# Mutating a nanobody against a Prolixibacter cofactor biosynthesis domain

The target was a dinitrogenase iron-molybdenum cofactor biosynthesis domain-containing protein from Prolixibacter, possibly a single domain of it. The binder was a 117-residue nanobody. All structures and effects described here are computed predictions, plausible but unverified by measurement.

Target sequence: MKTIITSKGSELTALFEKRFGRAAYYCIYDENSESISFIPNEQANAHGGAGTNAAGKMLELGIERIVSGDIGPKAKDVLEKFDVEMISLTDTGQTIEQIIRQLKTK

Starting nanobody: EVQLVESGGGLVQPGGSLRLSCAASGGGGGVKSIGWFRQAPGKEREFVAAIHMKEGVTAYADSVKGRFTISADNSKNTAYLQMNSLKPEDTAVYYCAKLGSLRRDDWGQGTLVTVSS

This is the structural model for those sequences.
Amino acid sequence: MKTIITSKGSELTALFEKRFGRAAYYCIYDENSESISFIPNEQANAHGGAGTNAAGKMLELGIERIVSGDIGPKAKDVLEKFDVEMISLTDTGQTIEQIIRQLKTK
Amino acid sequence: EVQLVESGGGLVQPGGSLRLSCAASGGGGGVKSIGWFRQAPGKEREFVAAIHMKEGVTAYADSVKGRFTISADNSKNTAYLQMNSLKPEDTAVYYCAKLGSLRRDDWGQGTLVTVSS
Repeated sequence: MKTIITSKGSELTALFEKRFGRAAYYCIYDENSESISFIPNEQANAHGGAGTNAAGKMLELGIERIVSGDIGPKAKDVLEKFDVEMISLTDTGQTIEQIIRQLKTK
Repeated sequence: EVQLVESGGGLVQPGGSLRLSCAASGGGGGVKSIGWFRQAPGKEREFVAAIHMKEGVTAYADSVKGRFTISADNSKNTAYLQMNSLKPEDTAVYYCAKLGSLRRDDWGQGTLVTVSS
């Protein structure tokens, strides 16, 4: 399973970012290979459409699950239609590493 | 390896229509899902529309909803993007891609759409 976690930085110690379309980085956690990588969000500063562009990027990457906080209704519509699971977190004090540990114990 | 060929771009007046094609070939099996993306000069590539080829499920970017329609012909392993009510802001190079690919070489060369009077 490929999971995206929205991140404020490019390292495991970075804090979780609740904004889906405007996050600075996406952390890609691939459960099958146990790999963790970070990619910058090229749309973070877009003047419009950041949420739906981010959703399209998730489809491009073959993402099956998203861990974020604020996913707009237009982005949700795209993601739901293509069976992407969405986990919403309201606690922004966690690091990416802490979130990954929680995903592993499920 | 799957090859994607975009076609159908051109010059069109505002309010006009154009149909793009994305033909997939070279793969042993059918392509599961196809997406259309576009890149205007000086901008990042953005999502336009996606289709699940077999199930017919579609999704659209807000900026094109109600104007663009994505469809599939599974017998030809081809997706189509019908673009109606075109605006100057739709001017871009349009790309199709196999969704779920991590390789950038799965992108086609693109087809240019210019909307201008």

Residues are numbered sequentially along each chain, without an antibody numbering scheme. The site covered two helical stretches of the target, one carrying Gly56, Leu59 and Glu60, the other Lys74, Val78, Lys81 and Phe82, plus nearby loops.

At the start, binder Ser33 (CDR1), Ala50 and Ala59 (CDR2) surrounded target Phe82, while Leu99 (CDR3) met target Leu59. In the binder's framework, Phe37 and Trp107 lay against target Glu60, Phe47 covered target Gly56, and Asp62 formed a salt bridge with target Lys74. Each round mutated the working design, meaning the best one so far.

## Round 1: V57I/G100S

Per the model, V57I/G100S probably impaired recognition of the target. Binder Val57 in CDR2 had rested against target Lys81, and Gly100 in CDR3 had grazed target Leu59 and Gly62. The mutant could not be placed reliably, so its contacts were unknown. Both mutations added bulk, but neither could be singled out, and both were dropped.

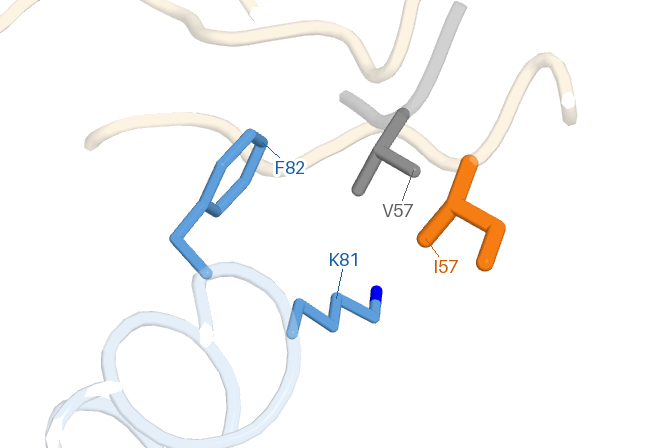
V57I near target Lys81 and Phe82, with the old side chain gray, the new one orange and target residues blue. Only one of the repeated predictions is pictured each time, with dashes for its possible hydrogen bonds; the text follows the consensus of the predictions, so the two can differ.

## Round 2: V57I/G100I

Once V57I/G100I was introduced, the predicted interaction weakened. Again no dependable binding geometry emerged. Neither a small polar nor a hydrophobic replacement for binder Gly100 had helped, perhaps because CDR3 needed glycine's flexibility, although the shared V57I could equally explain both results. The starting design stayed.

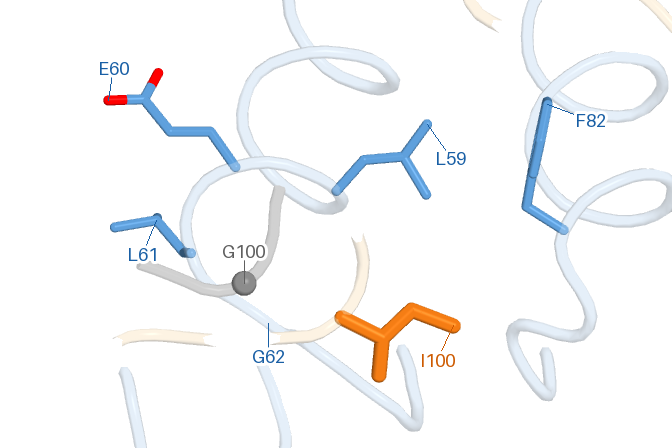
G100I beside target Leu59, Glu60, Leu61, Gly62 and Phe82.

## Round 3: A59P/L99M/S101R

Basically, A59P/L99M/S101R pushed predicted binding downward. Binder Ala59 had nestled against target Val78 and Phe82, and Leu99 against target Leu59, while Ser101 in CDR3 had no regular partner. Two hydrophobic contact points had been altered at once, but the mutant's placement was too uncertain to show what gave way. It was discarded.

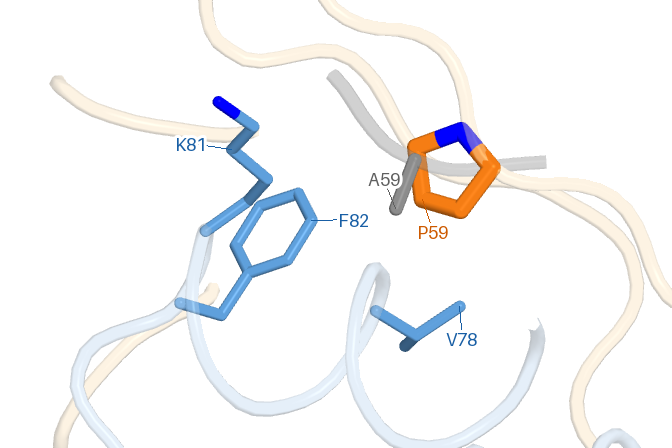
A59P beside target Val78, Lys81 and Phe82.

## Round 4: S33N/A59P

According to the model, S33N/A59P probably impaired recognition severely. Binder Ser33 and Ala59 had both touched target Phe82, and the mutant had no trustworthy arrangement on the target. Asparagine might have crowded the ring, and proline, lacking a backbone NH, might have distorted CDR2. Neither was kept.

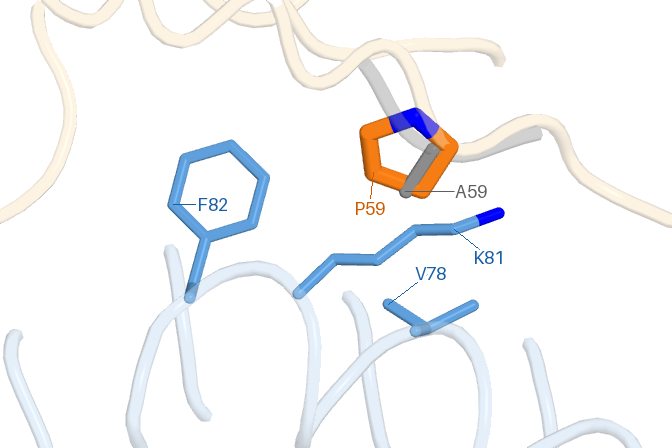
A59P with target Val78, Lys81 and Phe82.

## Round 5: L102N

With L102N in place, the modelled interaction persisted about unaltered. Binder Leu102 in CDR3 had only brushed target Lys2 and Leu61. Asparagine did likewise and also skimmed target Glu60. Such glancing contact probably left little for a polar swap to lose, and leucine was retained.

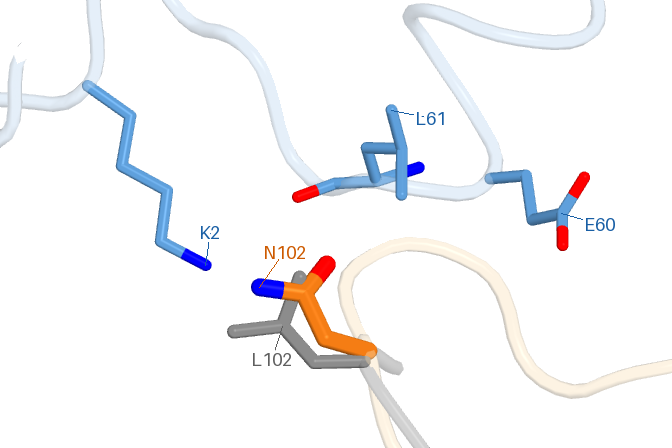
L102N near target Lys2, Glu60 and Leu61.

## Round 6: E55R/D105A

E55R/D105A pushed predicted binding upward. Neither binder Glu55 in CDR2 nor Asp105 in CDR3 had held a lasting contact. Arg55 now formed a salt bridge with target Asp83, while Ala105 remained unengaged. The charge reversal was the more visible explanation, but removing Asp105 might also have helped against a site bearing several acids. Both entered the working design.

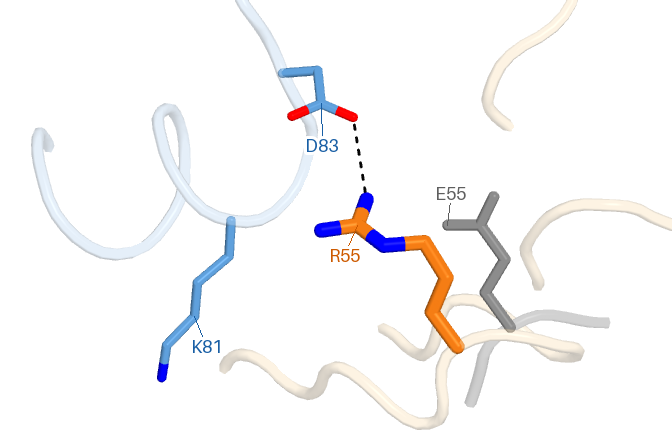
E55R with target Lys81 and Asp83.

## Round 7: L102P

Per the model, L102P probably enhanced recognition. Binder Leu102 had only just reached target Lys2 in the working design, whereas proline settled against target Leu61. Its ring offered a compact nonpolar surface and may have steadied CDR3, a restraint that neither leucine nor asparagine supplied. Pro102 was carried forward.

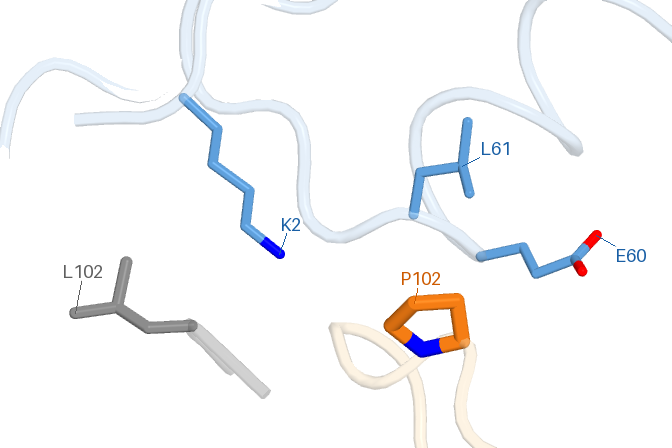
L102P near target Lys2, Glu60 and Leu61, with the old binder overlaid on the new pose.

## Round 8: A59S

Once A59S was introduced, the predicted interaction weakened. Binder Ser59 kept alanine's contacts with target Val78 and Phe82 and added a hydrogen bond to the Val78 backbone. That bond may not have repaid the cost of taking a hydroxyl out of water and into a hydrophobic patch. Binder Arg104 also came near the like-charged target Lys57. Alanine stayed.

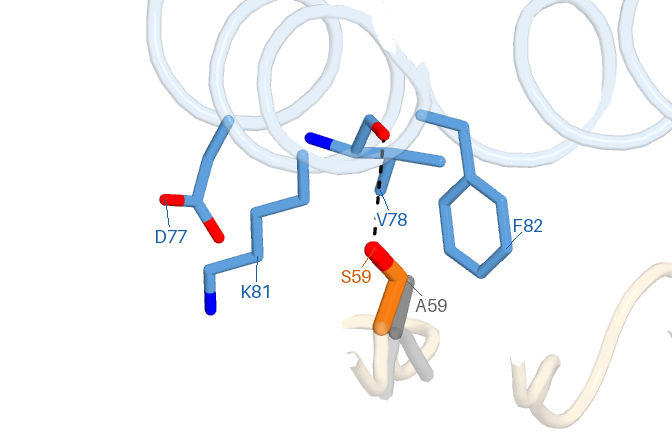
A59S among target Asp77, Val78, Lys81 and Phe82.

## Round 9: M53L

M53L moved predicted binding essentially nowhere. Neither methionine nor leucine at this CDR2 position engaged the target consistently. Nearby, binder Arg55 gained a hydrogen bond to the backbone of target Lys81, with no evident net benefit. Met53 was retained.

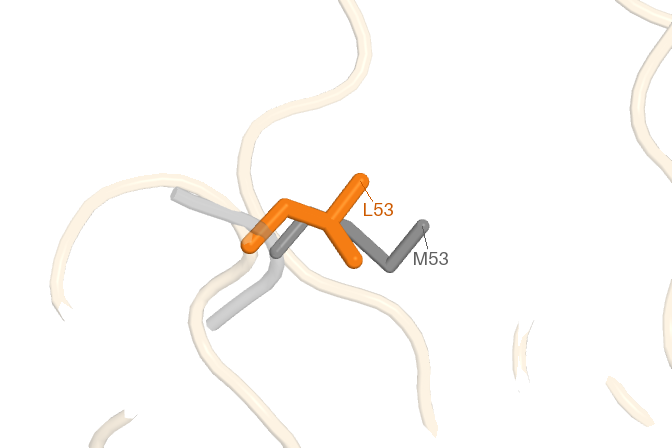
M53L, with no target residue close enough to be drawn.

## Round 10: R104P

In the model, R104P probably enhanced recognition. Neither residue at this CDR3 position made a stable contact, so the contacts did not explain the gain. Proline may have further stiffened the loop, or removing arginine may have eased repulsion from target lysines. Pro104 joined the working design.

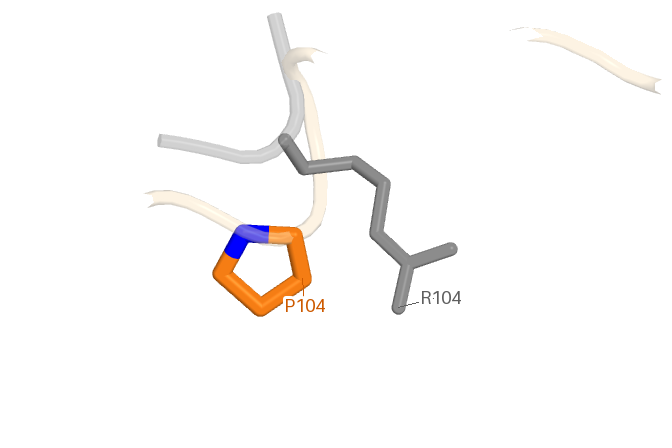
R104P, with no target residue within drawing range.

## Round 11: R55V/L99V

After R55V/L99V was introduced, the modelled interaction weakened. Binder Val55 lost arginine's salt bridge to target Asp83, while the shorter Val99 still reached target Leu59. Binder Ala59 also lost touch with target Phe82. New contacts from binder Lys32 (a salt bridge to Asp83), Phe37 and Pro102 apparently did not compensate. The result fitted a useful role for Arg55 without isolating it, and the pair was dropped.

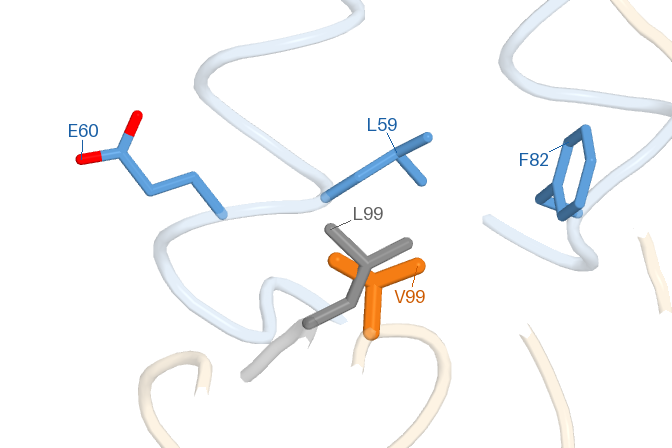
L99V beside target Leu59, Glu60 and Phe82.

## Round 12: H52D/V57Y/S101A

Overall, H52D/V57Y/S101A pushed predicted binding upward. In CDR2, Tyr57 kept valine's contact with target Lys81, offering a broad ring to the lysine's aliphatic stem. In CDR3, Ser101 had by then formed a backbone hydrogen bond with target Glu60; Ala101 instead lay against target Gly62, and binder Pro102 reached target Glu64.

There were apparent costs. Binder His52 had grazed target Phe82, whereas Asp52 sat near the like-charged target Asp83, and binder Ala59 lost its Phe82 contact. All three mutations were carried forward, their individual contributions unresolved.

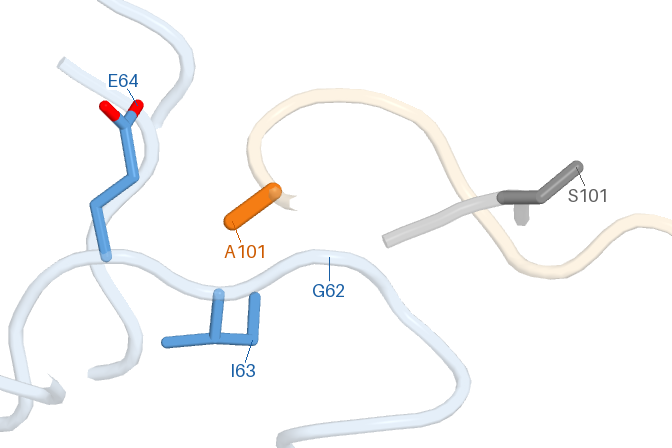
S101A near target Gly62, Ile63 and Glu64, with the old binder overlaid on the new pose.

## Round 13: T58I/L99V/P104S

Per the model, T58I/L99V/P104S probably impaired recognition. Ile58 in CDR2 preserved threonine's backbone hydrogen bond to target Lys81, and Val99 touched target Phe82 as well as Leu59. Ser104 lost the light contacts that Pro104 now made with target Lys2 and Glu60 through Gly62.

The binder's framework gained contacts, including a salt bridge from Glu44 to target Lys57. However, binder Ala101 left target Gly62, and Pro102 lost both target Glu64 and a backbone hydrogen bond to target Lys2. This suggested that CDR3 had loosened. The mutations were set aside.

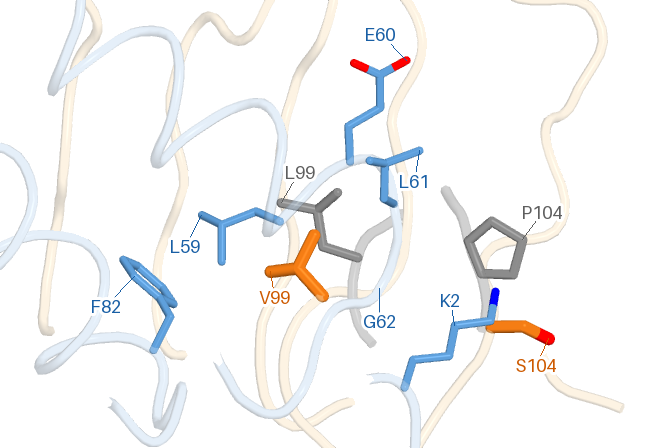
L99V and P104S with target Lys2, Leu59, Glu60, Leu61, Gly62 and Phe82.

## Round 14: A50M/A101L

Once A50M/A101L was introduced, the predicted interaction weakened sharply. Binder Met50 added target Leu59 to alanine's Phe82 contact, Leu101 still met target Gly62, and binder Asp52 no longer sat near target Asp83. These seemingly favorable changes did not explain the loss. One or both larger side chains may have overfilled a tight space, and the alanines stayed.

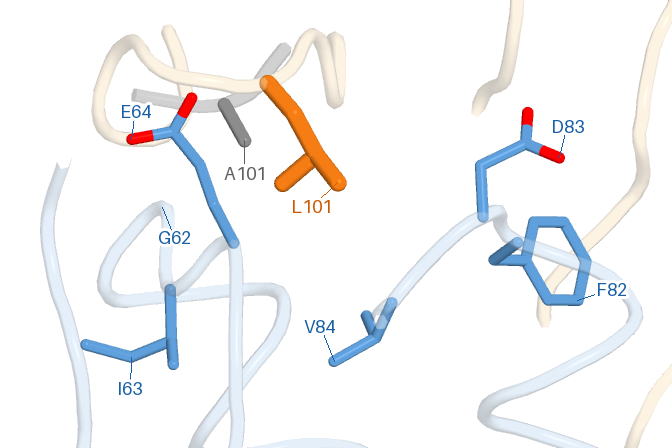
A101L among target Gly62, Ile63, Glu64, Phe82, Asp83 and Val84.

## Round 15: A101V/R103Y

A101V/R103Y drove predicted binding far downward. Binder Val101 leaned on target Glu64 instead of Gly62, while Tyr103 in CDR3, like arginine, only skimmed Gly62. Binder Arg45 in the framework lost its salt bridge to target Glu60. Crowding at position 101 would fit this round and the previous one, though Tyr103 could also have contributed. Neither mutation was kept.

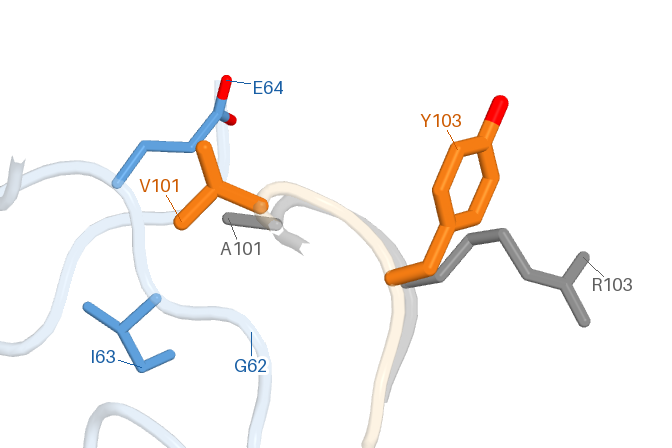
A101V and R103Y near target Gly62, Ile63 and Glu64.

## Round 16: I34M/Y57T/R103S

By the model's account, I34M/Y57T/R103S probably left recognition intact. Position 34 in CDR1 stayed clear of the target, Thr57 replaced tyrosine against target Lys81, and Ser103 grazed target Gly62 as arginine had. Binder Phe47 gained contact with target Val78. Unless effects cancelled, neither the ring at 57 nor the charge at 103 was essential. The working design was unchanged.

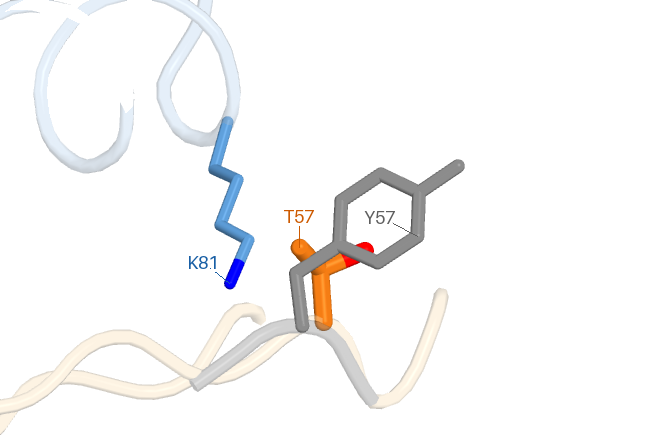
Y57T beside target Lys81.

## The resulting nanobody

The best design came from round 12 and carried H52D/E55R/V57Y/S101A/L102P/R104P/D105A. Its predicted binding was far better than that of the start, and its interface was modelled with confidence.

Final sequence: EVQLVESGGGLVQPGGSLRLSCAASGGGGGVKSIGWFRQAPGKEREFVAAIDMKRGYTAYADSVKGRFTISADNSKNTAYLQMNSLKPEDTAVYYCAKLGAPRPADWGQGTLVTVSS

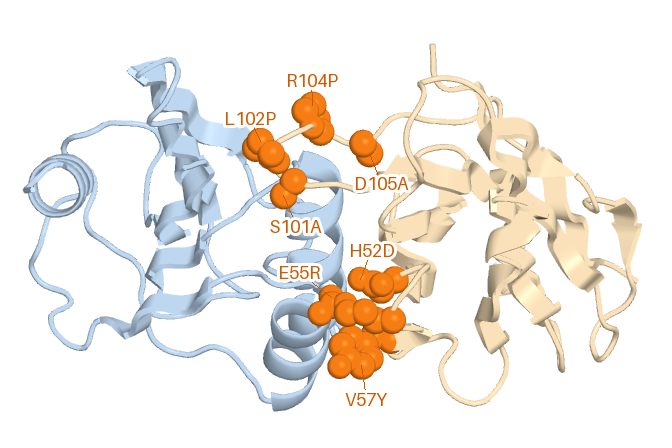
The whole final complex, with the target pale blue, the binder pale orange and side chains differing from the start as orange spheres.

## What the predictions favor against this target

The predictions favored small side chains around target Phe82 and Val78, supplied by binder Ser33, Ala50 and Ala59, with Leu99 against target Leu59. Beside this hydrophobic patch, target Asp83 paired with binder Arg55 and Lys32. Target Lys81 accepted tyrosine or threonine at binder position 57 and a backbone hydrogen bond from Thr58.

In CDR3, the favored designs had a compact Ala101 against target Gly62 and prolines at 102 and 104. Target Glu60 was held by binder Phe37, Trp107, an Arg45 salt bridge and the Ala105 backbone. The framework also supplied Phe47 over target Gly56 and Asp62 opposite target Lys74, although no framework position was varied.

The clearest single change to avoid was serine at binder position 59. Combinations that put proline there, enlarged positions 33, 50 or 100, placed anything bulkier than serine at 101, or replaced Arg55 or Leu99 were also disfavored. Extra contacts alone did not ensure better predicted binding; the model appeared to prefer a close fit, complementary charge at Asp83 and a restrained CDR3.